# Reading a nanobody interface on thioredoxin-like protein 4A, one substitution at a time

The target is human-type thioredoxin-like protein 4A, a small eukaryotic protein known as a component of the spliceosome; the chain used here may be one domain of it.

Target sequence: MSYLLPHLHSGWAVDQAILGEEERAVVIRFGHDWDETCMQMDEVLASVAETIKNFAVIYLVDITEIPDFNTMKQQQN

The site combines a strand (A25 to F30), helix residues such as I18, L19, T37 and M41, and two loops, one with the acidic residues E21 to E23 and one running from F69 to K73. It therefore offers exposed backbone, greasy patches and some charge.

The binder is a nanobody, a single antibody domain that makes contact mostly through three loops, CDR1 to CDR3. Residues are numbered sequentially along each chain.

Starting binder sequence: QVQLVESGGGLVQAGGSLRLSCAASGFTSSNVEMGWYRQAPGKEREFVAAIYWSDGYTYYADSVKGRFTISRDNAKNTVYLQMNSLKPEDTAVYYCAVLLQDDYYPYLFTFYWGQGTQVTVSS

Folding the sequences together gives this model.
């Protein structure tokens, strides 16, 4: 159920999502909404998102939009 | 349950040094990035330094390069931040952070915050 979860479309957006959460864990699924394994994972994530909202927030990322993921530092080259 | 426990904060005079520690527990993944962020009063939380667990690669915010050093103790699941030549501008709450890759679902990552430790640098 990938369409039920928020998507992040850039490294900047990922950084902002992480920095915007001062206490909750930030869960990030990398992959593709059309990938069978990702679709199965997204169904599970969507089913628990409301239950865990006090402890975690869930985001989806398409790896073609963010091919070199480094959440703690974006290297400039 | 992932837990991050920071220690080593305190009051220090400008030009002094402190060493922060962050002990991590509740996970077994070898694909871990650990690091430090800080938040001064009235400012956004900002990146300080990070280390990749697998190969020990380190990187730093420009404002701390040459003064701060991040290191790790693999046996204790602990990361350290050695802070030298401290300035009043370094005054902040310092937060340990961990990025974990899931053991069974390698495309799933989770970012955790510690509770923070106060560092105060007096002039």
């Amino acid at each position: 159920m990938s369409y039920l979860l928020p998507h992040l479309h850039s490294g900047w957006a990922v950084d902002q999502a992480i920095l915007g959460e001062e206490e909750r864990a930030v869960v990030i699924r990398f992959g593709h909404d059309w990938d069978e394994t990702c679709m199965q994972m997204d169904e599970v994530l969507a089913s628990v998102a409301e239950t865990i909202k006090n402890f975690a927030v869930i985001y989806l990322v398409d790896i073609t939009e963010i091919p070199d993921f480094n959440t703690m530092k974006q290297q400039q080259n | 349950q992932v837990q991050l426990v920071e220690s080593g904060g305190g009051l220090v005079q400008a030009g002094g040094s402190l060493r922060l520690s962050c002990a991590a527990s509740g996970f077994t993944s070898s694909n871990v990035e650990m690091g430090w962020y800080r938040q001064a009063p009235g400012k956004e939380r900002e990146f300080v330094a990070a280390i990749y667990w697998s190969d020990g690669y380190t990187y730093y915010a420009d404002s701390v390069k040459g003064r701060f050093t991040i290191s790790r103790d693999n046996a204790k699941n602990t990361v350290y931040l050695q802070m030298n030549s401290l300035k009043p501008e370094d005054t902040a709450v310092y937060y340990c952070a961990v990025l974990l890759q899931d053991d069974y679902y390698p495309y799933l990552f989770t970012f955790y915050w510690g509770q923070g430790t106060q560092v105060t640098v007096s002039s």

In the starting model, the binder's CDR3 lies along the target's strand. The backbones of Y107, F109 and F111 hydrogen-bond with those of the target's F30, I28 and V26. At the edges, the binder's E33 meets M72, Y52 hydrogen-bonds to N70, Y59 meets K73, and the side chains of R45 and W113 hydrogen-bond to the backbones of E22 and E21.

Nothing here was tested at the bench: structures and effects alike come from a model's predictions. Each variant is compared with the parent sequence, the best design so far, and replaces it only if predicted to be better.

## Y to N at position 107, with F to A at position 109

Both positions are in CDR3. In the parent sequence, Y107 packs against the target's R29 and T37, and F109 against F30; both also pair by backbone with the strand. Can smaller side chains do the same work?

Prediction: this variant is far less likely to bind, by the model, and the parent sequence stays. Neither new residue settles into a reliable position on the target. Losing two aromatic rings at once probably removes too much packing, though the pair cannot show which loss matters more.

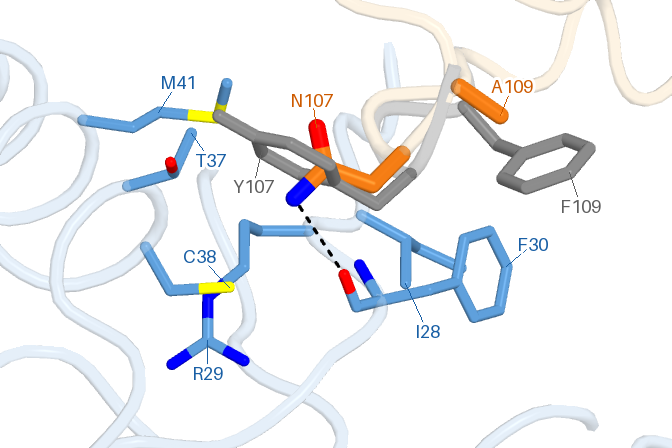
Y to N at position 107 and F to A at position 109, near the target's R29, F30 and T37, with old side chains gray, new ones orange and target residues blue. The close-ups each come from a single predicted structure, whose polar contacts are dashed; a bond that most other predictions lack is treated as absent in the text.

## F to Y at position 111

F111, also in CDR3, packs on the target's I18 and M72 while its backbone bonds with that of V26. The substitution keeps the ring and adds one hydroxyl. Is that a small change here?

Prediction: a large loss, so the parent sequence is kept. The model finds no dependable placement for Y111. A likely reason is that the polar hydroxyl is poorly suited to a greasy spot between I18 and M72.

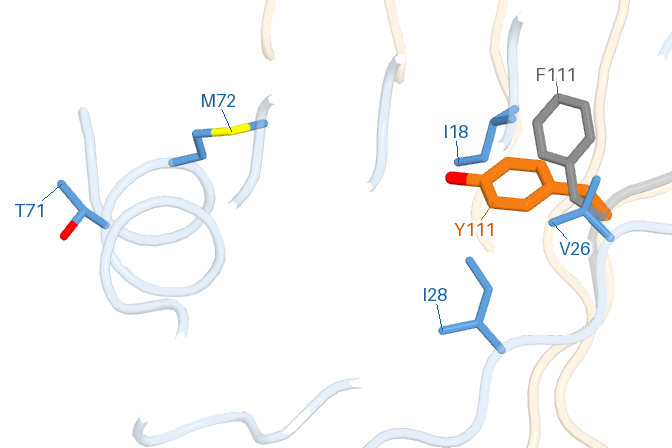
F to Y at position 111, near the target's I18, V26 and M72.

## N to P at position 31, with Y to Q at position 107

N31 is in CDR1 and has no lasting contact with the target. Y107 packs on the target's R29 and T37 and pairs by backbone with F30. What happens when a rigid residue enters CDR1 and the tyrosine ring gives way to a flexible amide?

Prediction: the calculation strongly favors this variant, and both substitutions carry forward. P31 still touches nothing on the target, and Q107 keeps the backbone bond with F30 but not the packing on R29 and T37. The contacts do not explain the gain. Perhaps a polar, less bulky side chain suits position 107 better, but the two changes arrive together.

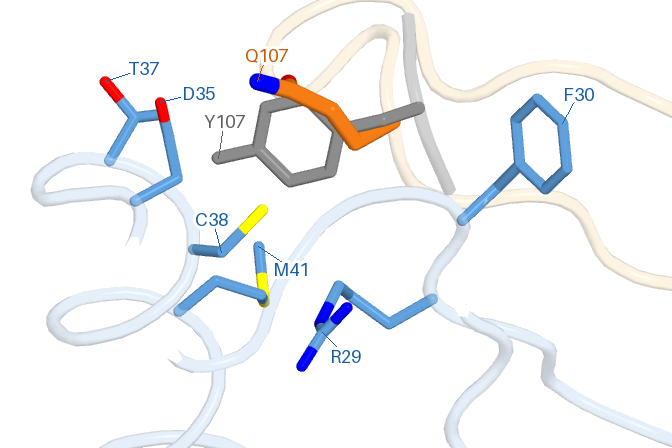
Y to Q at position 107, near the target's R29, F30, T37 and M41.

## E to V at position 33, with Y to G at position 52

In the new parent sequence, E33 in CDR1 packs on the target's T71 and M72, and its side chain hydrogen-bonds to the backbone of M72. Y52 in CDR2 packs on T71. Can this edge manage with a small greasy residue and no side chain at all?

Prediction: binding is heavily diminished, and neither substitution is kept. Neither residue has a trustworthy position in the model. Valine cannot make glutamate's side-chain hydrogen bond and glycine has nothing to pack with, so both may contribute.

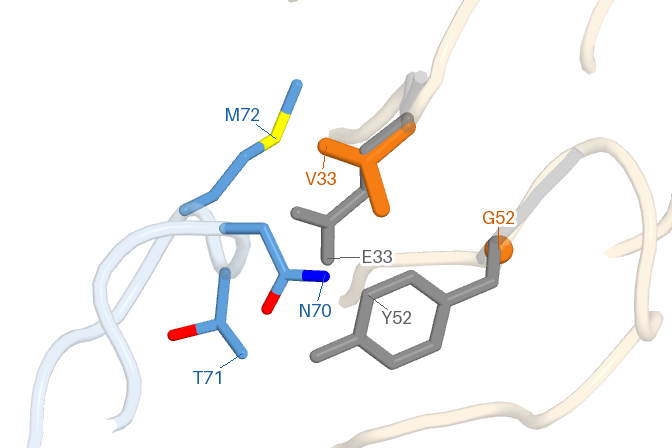
E to V at position 33 and Y to G at position 52, laid onto the earlier design's pose, near the target's N70, T71 and M72.

## Q to W at position 107

Q107 now contributes a backbone bond with the target's F30. Tryptophan offers a much larger surface for the neighboring residues. Does more contact mean a better binder?

Prediction: the variant is strongly disfavored, and Q107 remains. Yet W107 does pack on the target's R29, F30 and T37 and keeps the backbone bond. Elsewhere, Y59 gains contact with N77 and L99 with F69, while L108 loses L45. Added contact evidently does not guarantee a better prediction; the large ring may simply be too bulky here.

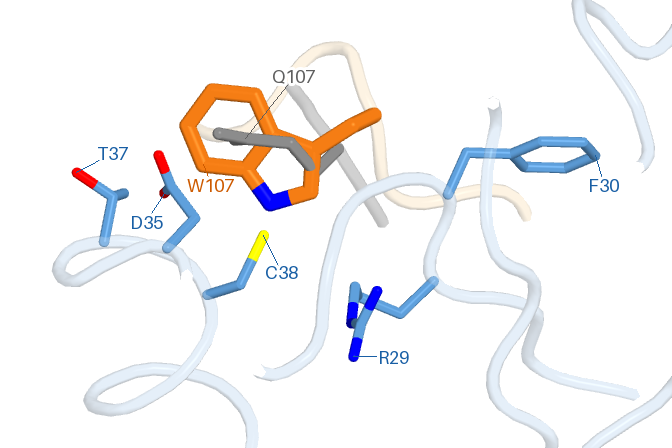
Q to W at position 107, near the target's R29, F30 and T37.

## F to Y at position 109

F109 sits in the middle of the CDR3 stretch, packed on the target's F30 and paired by backbone with I28. Will a hydroxyl matter at this position?

Prediction: there is practically no change, so the parent sequence keeps F109. Y109 preserves both the packing and the backbone bond, and L99 picks up a contact with the target's M72. The shared aromatic ring probably accounts for the similar result.

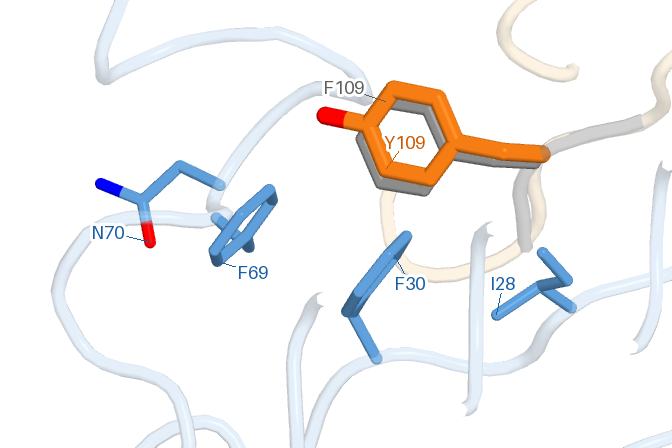
F to Y at position 109, near the target's I28, F30 and F69.

## Y to K at position 52

Y52, in CDR2, packs on the target's T71. Lysine trades the ring for a long, flexible, positively charged chain. Would the loop edge rather have that?

Prediction: a clear gain, and K52 joins the parent sequence. K52 itself only grazes the target's N70. Other binder residues gain contacts: V32 with N70, L99 with M72 and W113 with E21. Lysine may suit a partly exposed edge better than a tyrosine ring, but its own contacts are too slight to settle the reason.

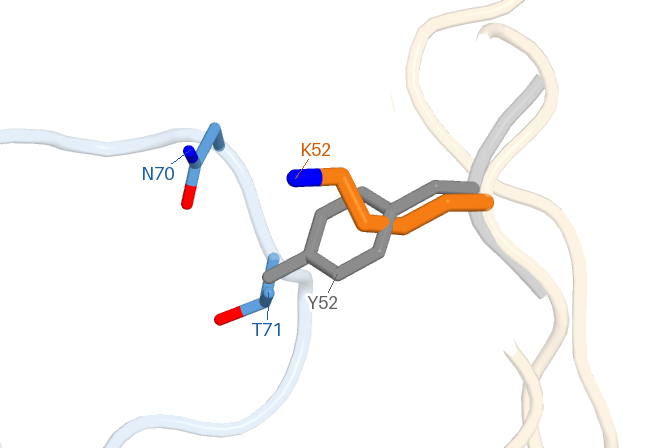
Y to K at position 52, near the target's N70 and T71.

## K to Y at position 52, with Q to Y at position 107

This variant returns both positions to their starting residues while keeping P31. K52 lightly meets the target's N70; Q107 packs on M41 and pairs by backbone with F30. How much rests on these two positions?

Prediction: the calculation puts this variant far behind, and K52 and Q107 stay. Y107 keeps its backbone bond and Y52 grazes N70, but V32 loses N70, and E33 loses both T71 and its hydrogen bond to the backbone of M72. P31 alone evidently does not secure the improved prediction. The bulkier ring at 107 may again be a burden, though the costs of the two substitutions are not separated.

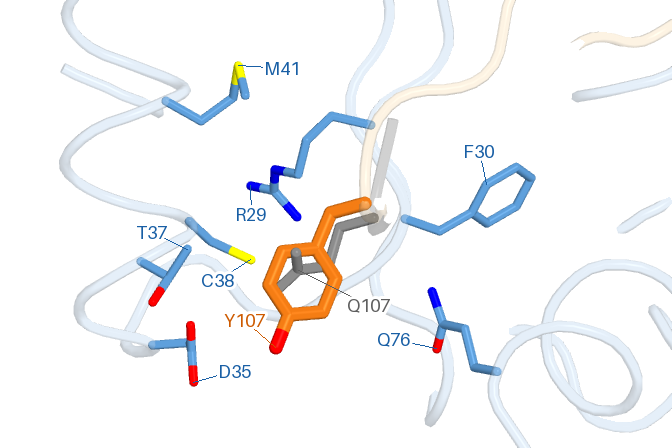
Q to Y at position 107, near the target's F30, T37 and M41.

## L to N at position 99

L99, in CDR3, packs on the target's F69, T71 and M72. Asparagine is smaller and polar. Can it hold the same loop?

Prediction: the variant is less likely to bind, by the model, and L99 is retained. N99 has only faint contact with F69 and M72. R45 gains L19, while W113 loses E21. Swapping a greasy side chain for an amide beside F69 and M72 plausibly costs packing.

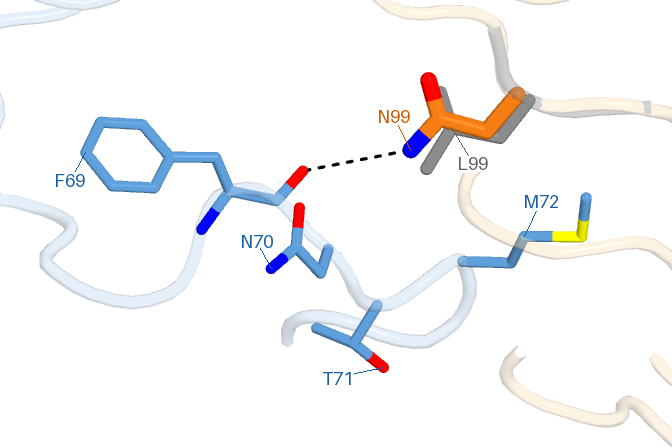
L to N at position 99, near the target's F69, T71 and M72.

## E to I at position 33, with K to Y at position 52

E33 packs on the target's T71 and M72 and reaches the backbone of M72 through its side chain. K52 brushes N70. Could a greasy isoleucine serve beside M72 if tyrosine returns at 52?

Prediction: a severe loss, leaving the parent sequence as it was. The model cannot place either new residue with confidence. Isoleucine lacks the polar group needed for glutamate's hydrogen bond, a likely part of the problem, but K52 is lost as well.

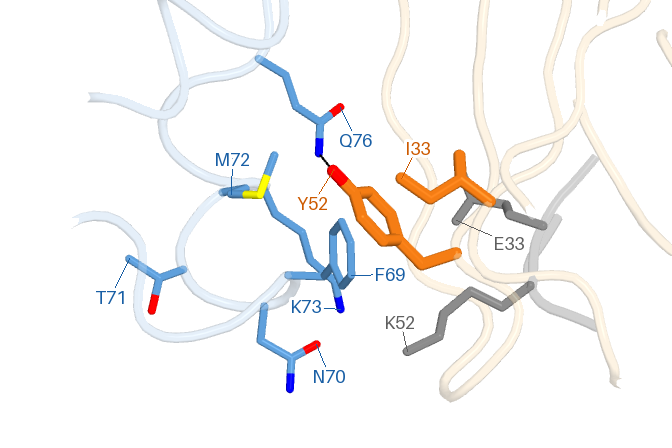
E to I at position 33 and K to Y at position 52, near the target's N70, T71 and M72.

## F to V at position 111

F111 packs on the target's I18 and M72 and bonds by backbone with V26. Valine is greasy too, but smaller and without a ring. Is being greasy enough?

Prediction: binding is diminished by a wide margin, and F111 stays. Surprisingly, V111 keeps all the listed contacts. Around it, A50 loses M72 and W113 loses E21, while R45 gains L19. Valine's smaller size probably fills the spot less well.

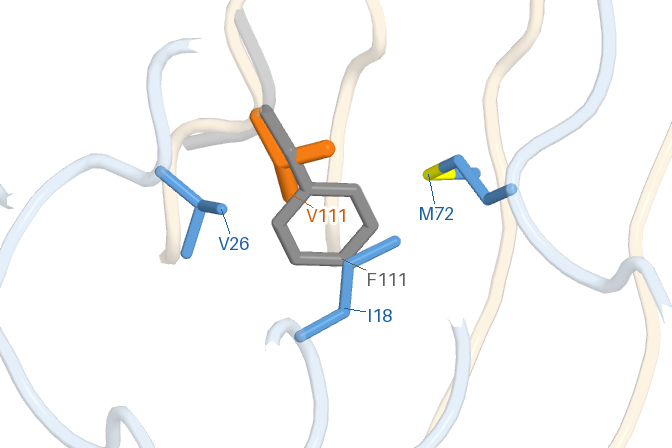
F to V at position 111, near the target's I18, V26 and M72.

## K to Y at position 52, with D to S at position 55

Both residues are in CDR2. K52 lightly touches the target's N70, while D55 has no lasting contact. Does a residue that touches nothing still matter?

Prediction: the pair is strongly disfavored, and both original residues remain. Y52 only skims the target's M72, and S55 touches nothing. V32 loses N70, and E33 loses T71 and its bond to the backbone of M72. Losing the lysine probably contributes; whether removing D55's charge also hurts cannot be told from the contacts.

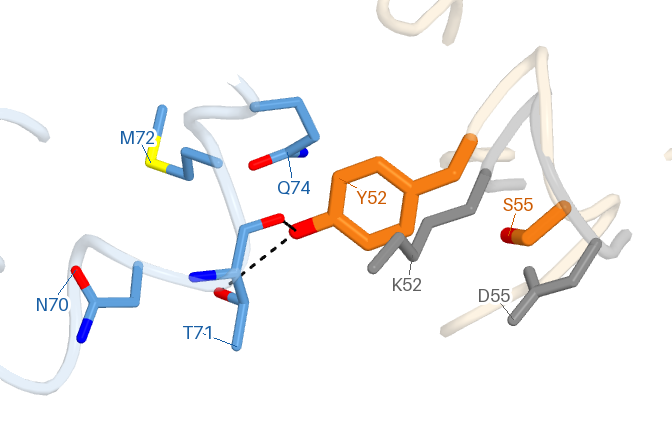
K to Y at position 52 and D to S at position 55, near the target's N70, T71 and M72.

## Y to L at position 59

Y59, at the end of CDR2, makes light contact with the target's T71, M72 and K73. Can leucine, greasy but without a ring or hydroxyl, stand in?

Prediction: far less likely to bind, by the model, so Y59 is kept. L59 has no reliable placement. Such light contacts hardly explain so large an effect; the loss of a polar aromatic side chain is a possible cause.

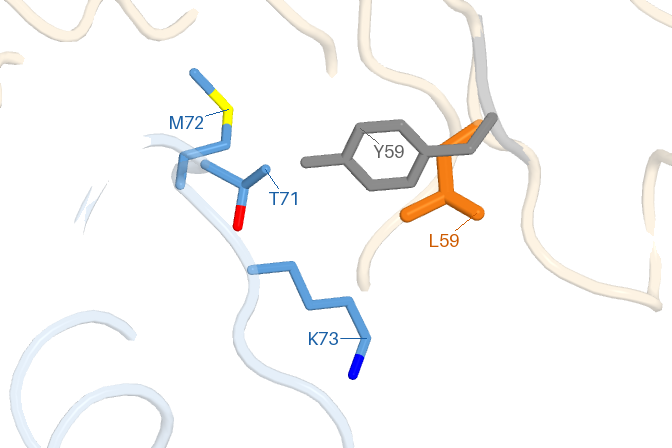
Y to L at position 59, laid onto the earlier design's pose, near the target's T71, M72 and K73.

## V to I at position 32

V32, in CDR1, packs on the target's N70. Isoleucine is slightly larger and equally greasy. Does the extra carbon help?

Prediction: the result is essentially level, and V32 stays in the parent sequence. I32 packs on N70 just as before, as might be expected from two such similar side chains.

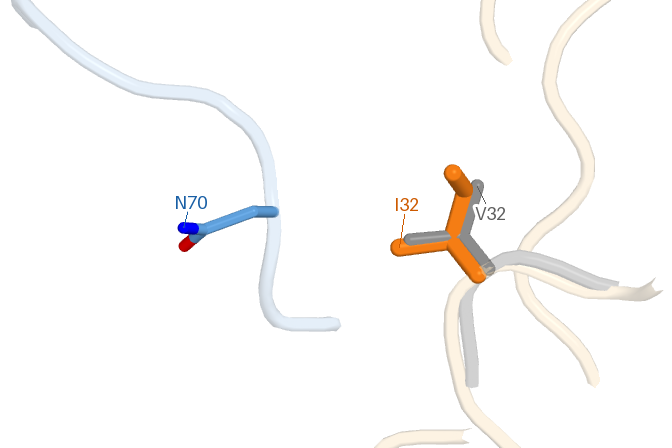
V to I at position 32, near the target's N70.

## L to E at position 99, with T to R at position 110

L99 packs on the target's F69, T71 and M72, and T110, farther along CDR3, packs on V27. Will the site accept two charges in place of these side chains?

Prediction: a very large loss, and neither substitution is adopted. Neither residue finds a confident position. Charged groups beside greasy residues such as F69, M72 and V27 are a plausible cause, but the blame cannot be divided.

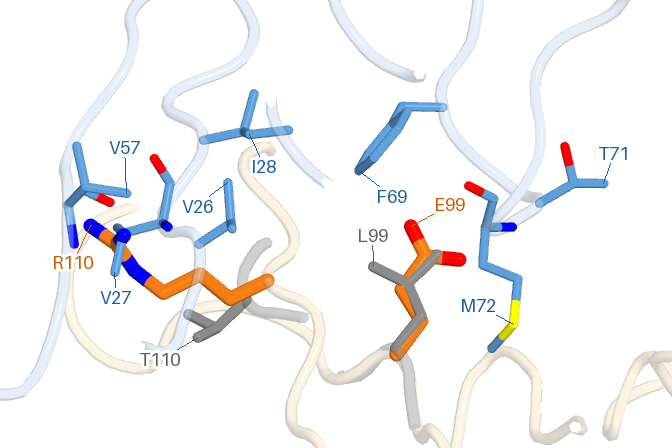
L to E at position 99 and T to R at position 110, laid onto the earlier design's pose, near the target's V27, F69, T71 and M72.

## Y to A at position 59

Here Y59, with its light touches on the target's T71, M72 and K73, is cut back to a methyl group. Is the rest of the interface enough without it?

Prediction: the calculation sharply disfavors this variant, and Y59 remains. A59 cannot be placed reliably. Like leucine, alanine lacks both the ring and the hydroxyl, so tyrosine's particular character seems to matter, even if its few contacts do not show how.

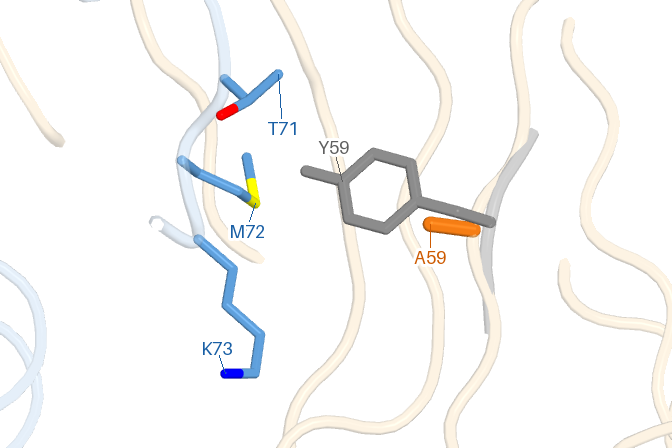
Y to A at position 59, laid onto the earlier design's pose, near the target's T71, M72 and K73.

## M to F at position 34

M34, in CDR1, just reaches the target's M72. Phenylalanine is also large and greasy, but stiffer. Does a ring improve this spot?

Prediction: no meaningful change, so M34 is kept. F34 touches M72 as lightly as before, and L99 loses its contact with T71. One large greasy residue seems to replace another without much consequence.

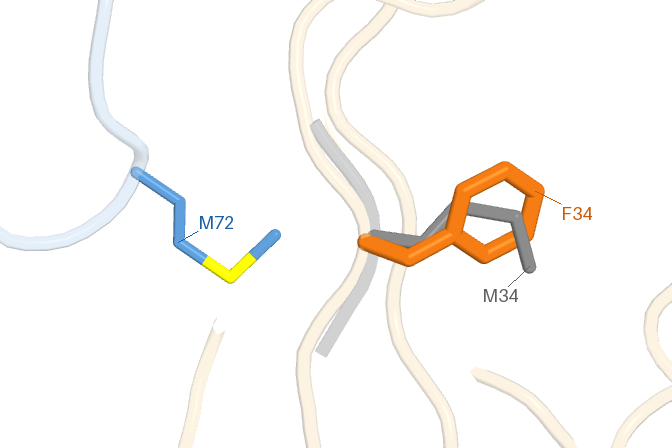
M to F at position 34, near the target's M72.

## L to Y at position 99, with F to D at position 111

L99 covers the target's F69, T71 and M72; F111 packs on I18 and M72 and bonds by backbone with V26. What follows when one gains a polar ring and the other becomes an acid?

Prediction: binding is drastically diminished, and the parent sequence holds. The model gives no reliable position for either residue. A negative charge in place of F111's greasy ring is a likely contributor, though Y99 could also share in the loss.

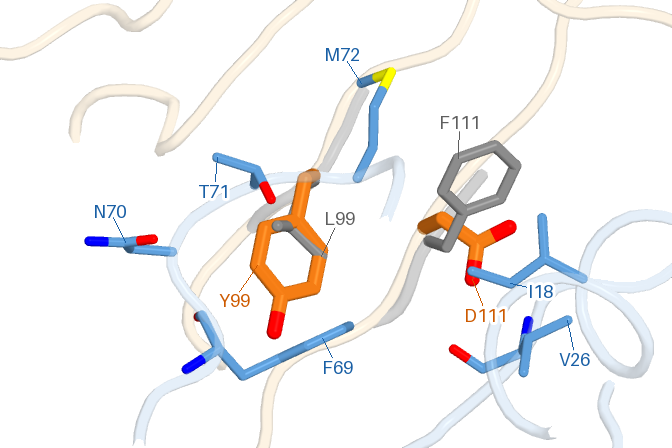
L to Y at position 99 and F to D at position 111, laid onto the earlier design's pose, near the target's I18, V26, F69 and M72.

## V to L at position 98, with L to Q at position 99

V98 barely reaches the target's M72, while its neighbor L99 packs on F69, T71 and M72. Can the greasy side chain be shifted one place along CDR3, with an amide at 99?

Prediction: a large loss, and neither substitution is carried forward. L98 has no lasting target contact and Q99 only skims F69. F111 gains I28 but loses M72, and W113 loses E21 and E23. Polar glutamine probably packs less well in this greasy area, but the effect of V98 is not isolated.

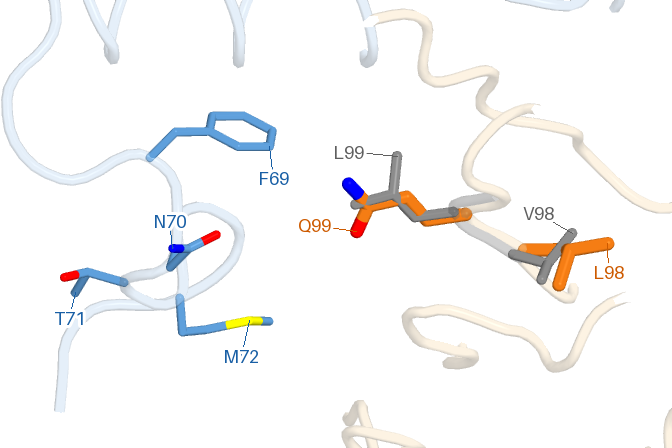
V to L at position 98 and L to Q at position 99, near the target's F69, T71 and M72.

## The best design and what this target wants

The best design overall carries P31, K52 and Q107, and is predicted to bind far better than the starting nanobody.

Final binder sequence: QVQLVESGGGLVQAGGSLRLSCAASGFTSSPVEMGWYRQAPGKEREFVAAIKWSDGYTYYADSVKGRFTISRDNAKNTVYLQMNSLKPEDTAVYYCAVLLQDDYYPQLFTFYWGQGTQVTVSS

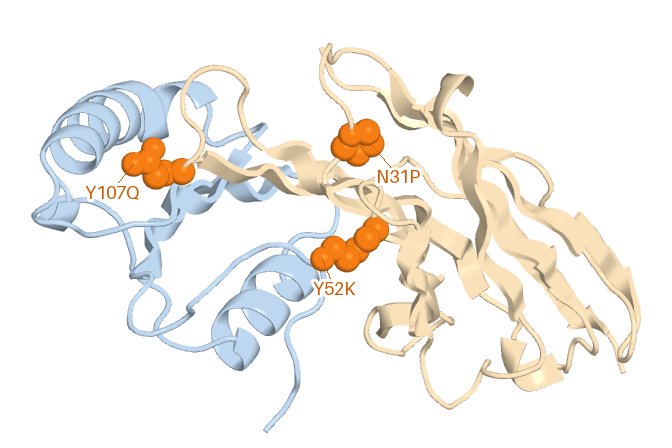
The whole final complex, with the target pale blue, the binder pale orange, and the side chains that differ from the start shown as orange spheres.

The predictions favor a CDR3 that pairs by backbone with the target's strand through positions 107, 109 and 111. Position 111 is the strictest of these: it calls for phenylalanine, since tyrosine and valine each bring a large predicted loss on their own. Position 109 accepts phenylalanine or tyrosine equally; alanine appears only in a failing pair. At position 107, glutamine is preferred. Tryptophan alone is strongly disfavored despite its added contacts, and tyrosine also does badly when restored together with Y52.

Toward the target's F69 to K73 loop, position 99 wants a greasy side chain such as leucine. Asparagine alone is worse, while glutamate, glutamine and tyrosine fail only in company, so their separate costs are unknown. Position 59 calls for tyrosine, as neither leucine nor alanine replaces it. Glutamate at 33 looks valuable for its side-chain hydrogen bond to the backbone of M72, but both attempts to replace it also change position 52. There, lysine is favored over tyrosine by a direct comparison.

Positions 32 and 34 tolerate similar greasy residues. P31 is part of the best design, but its own contribution remains unclear. R45 and W113 hold the acidic loop in the model, though neither is varied here, so keeping them is a cautious choice rather than a tested rule.

What the predictions advise against is polarity or lost bulk at 111, large rings at 107, and a polar amide at 99. They also warn against judging a substitution by contacts alone: W107 gains them and V111 keeps its own, yet both are strongly disfavored.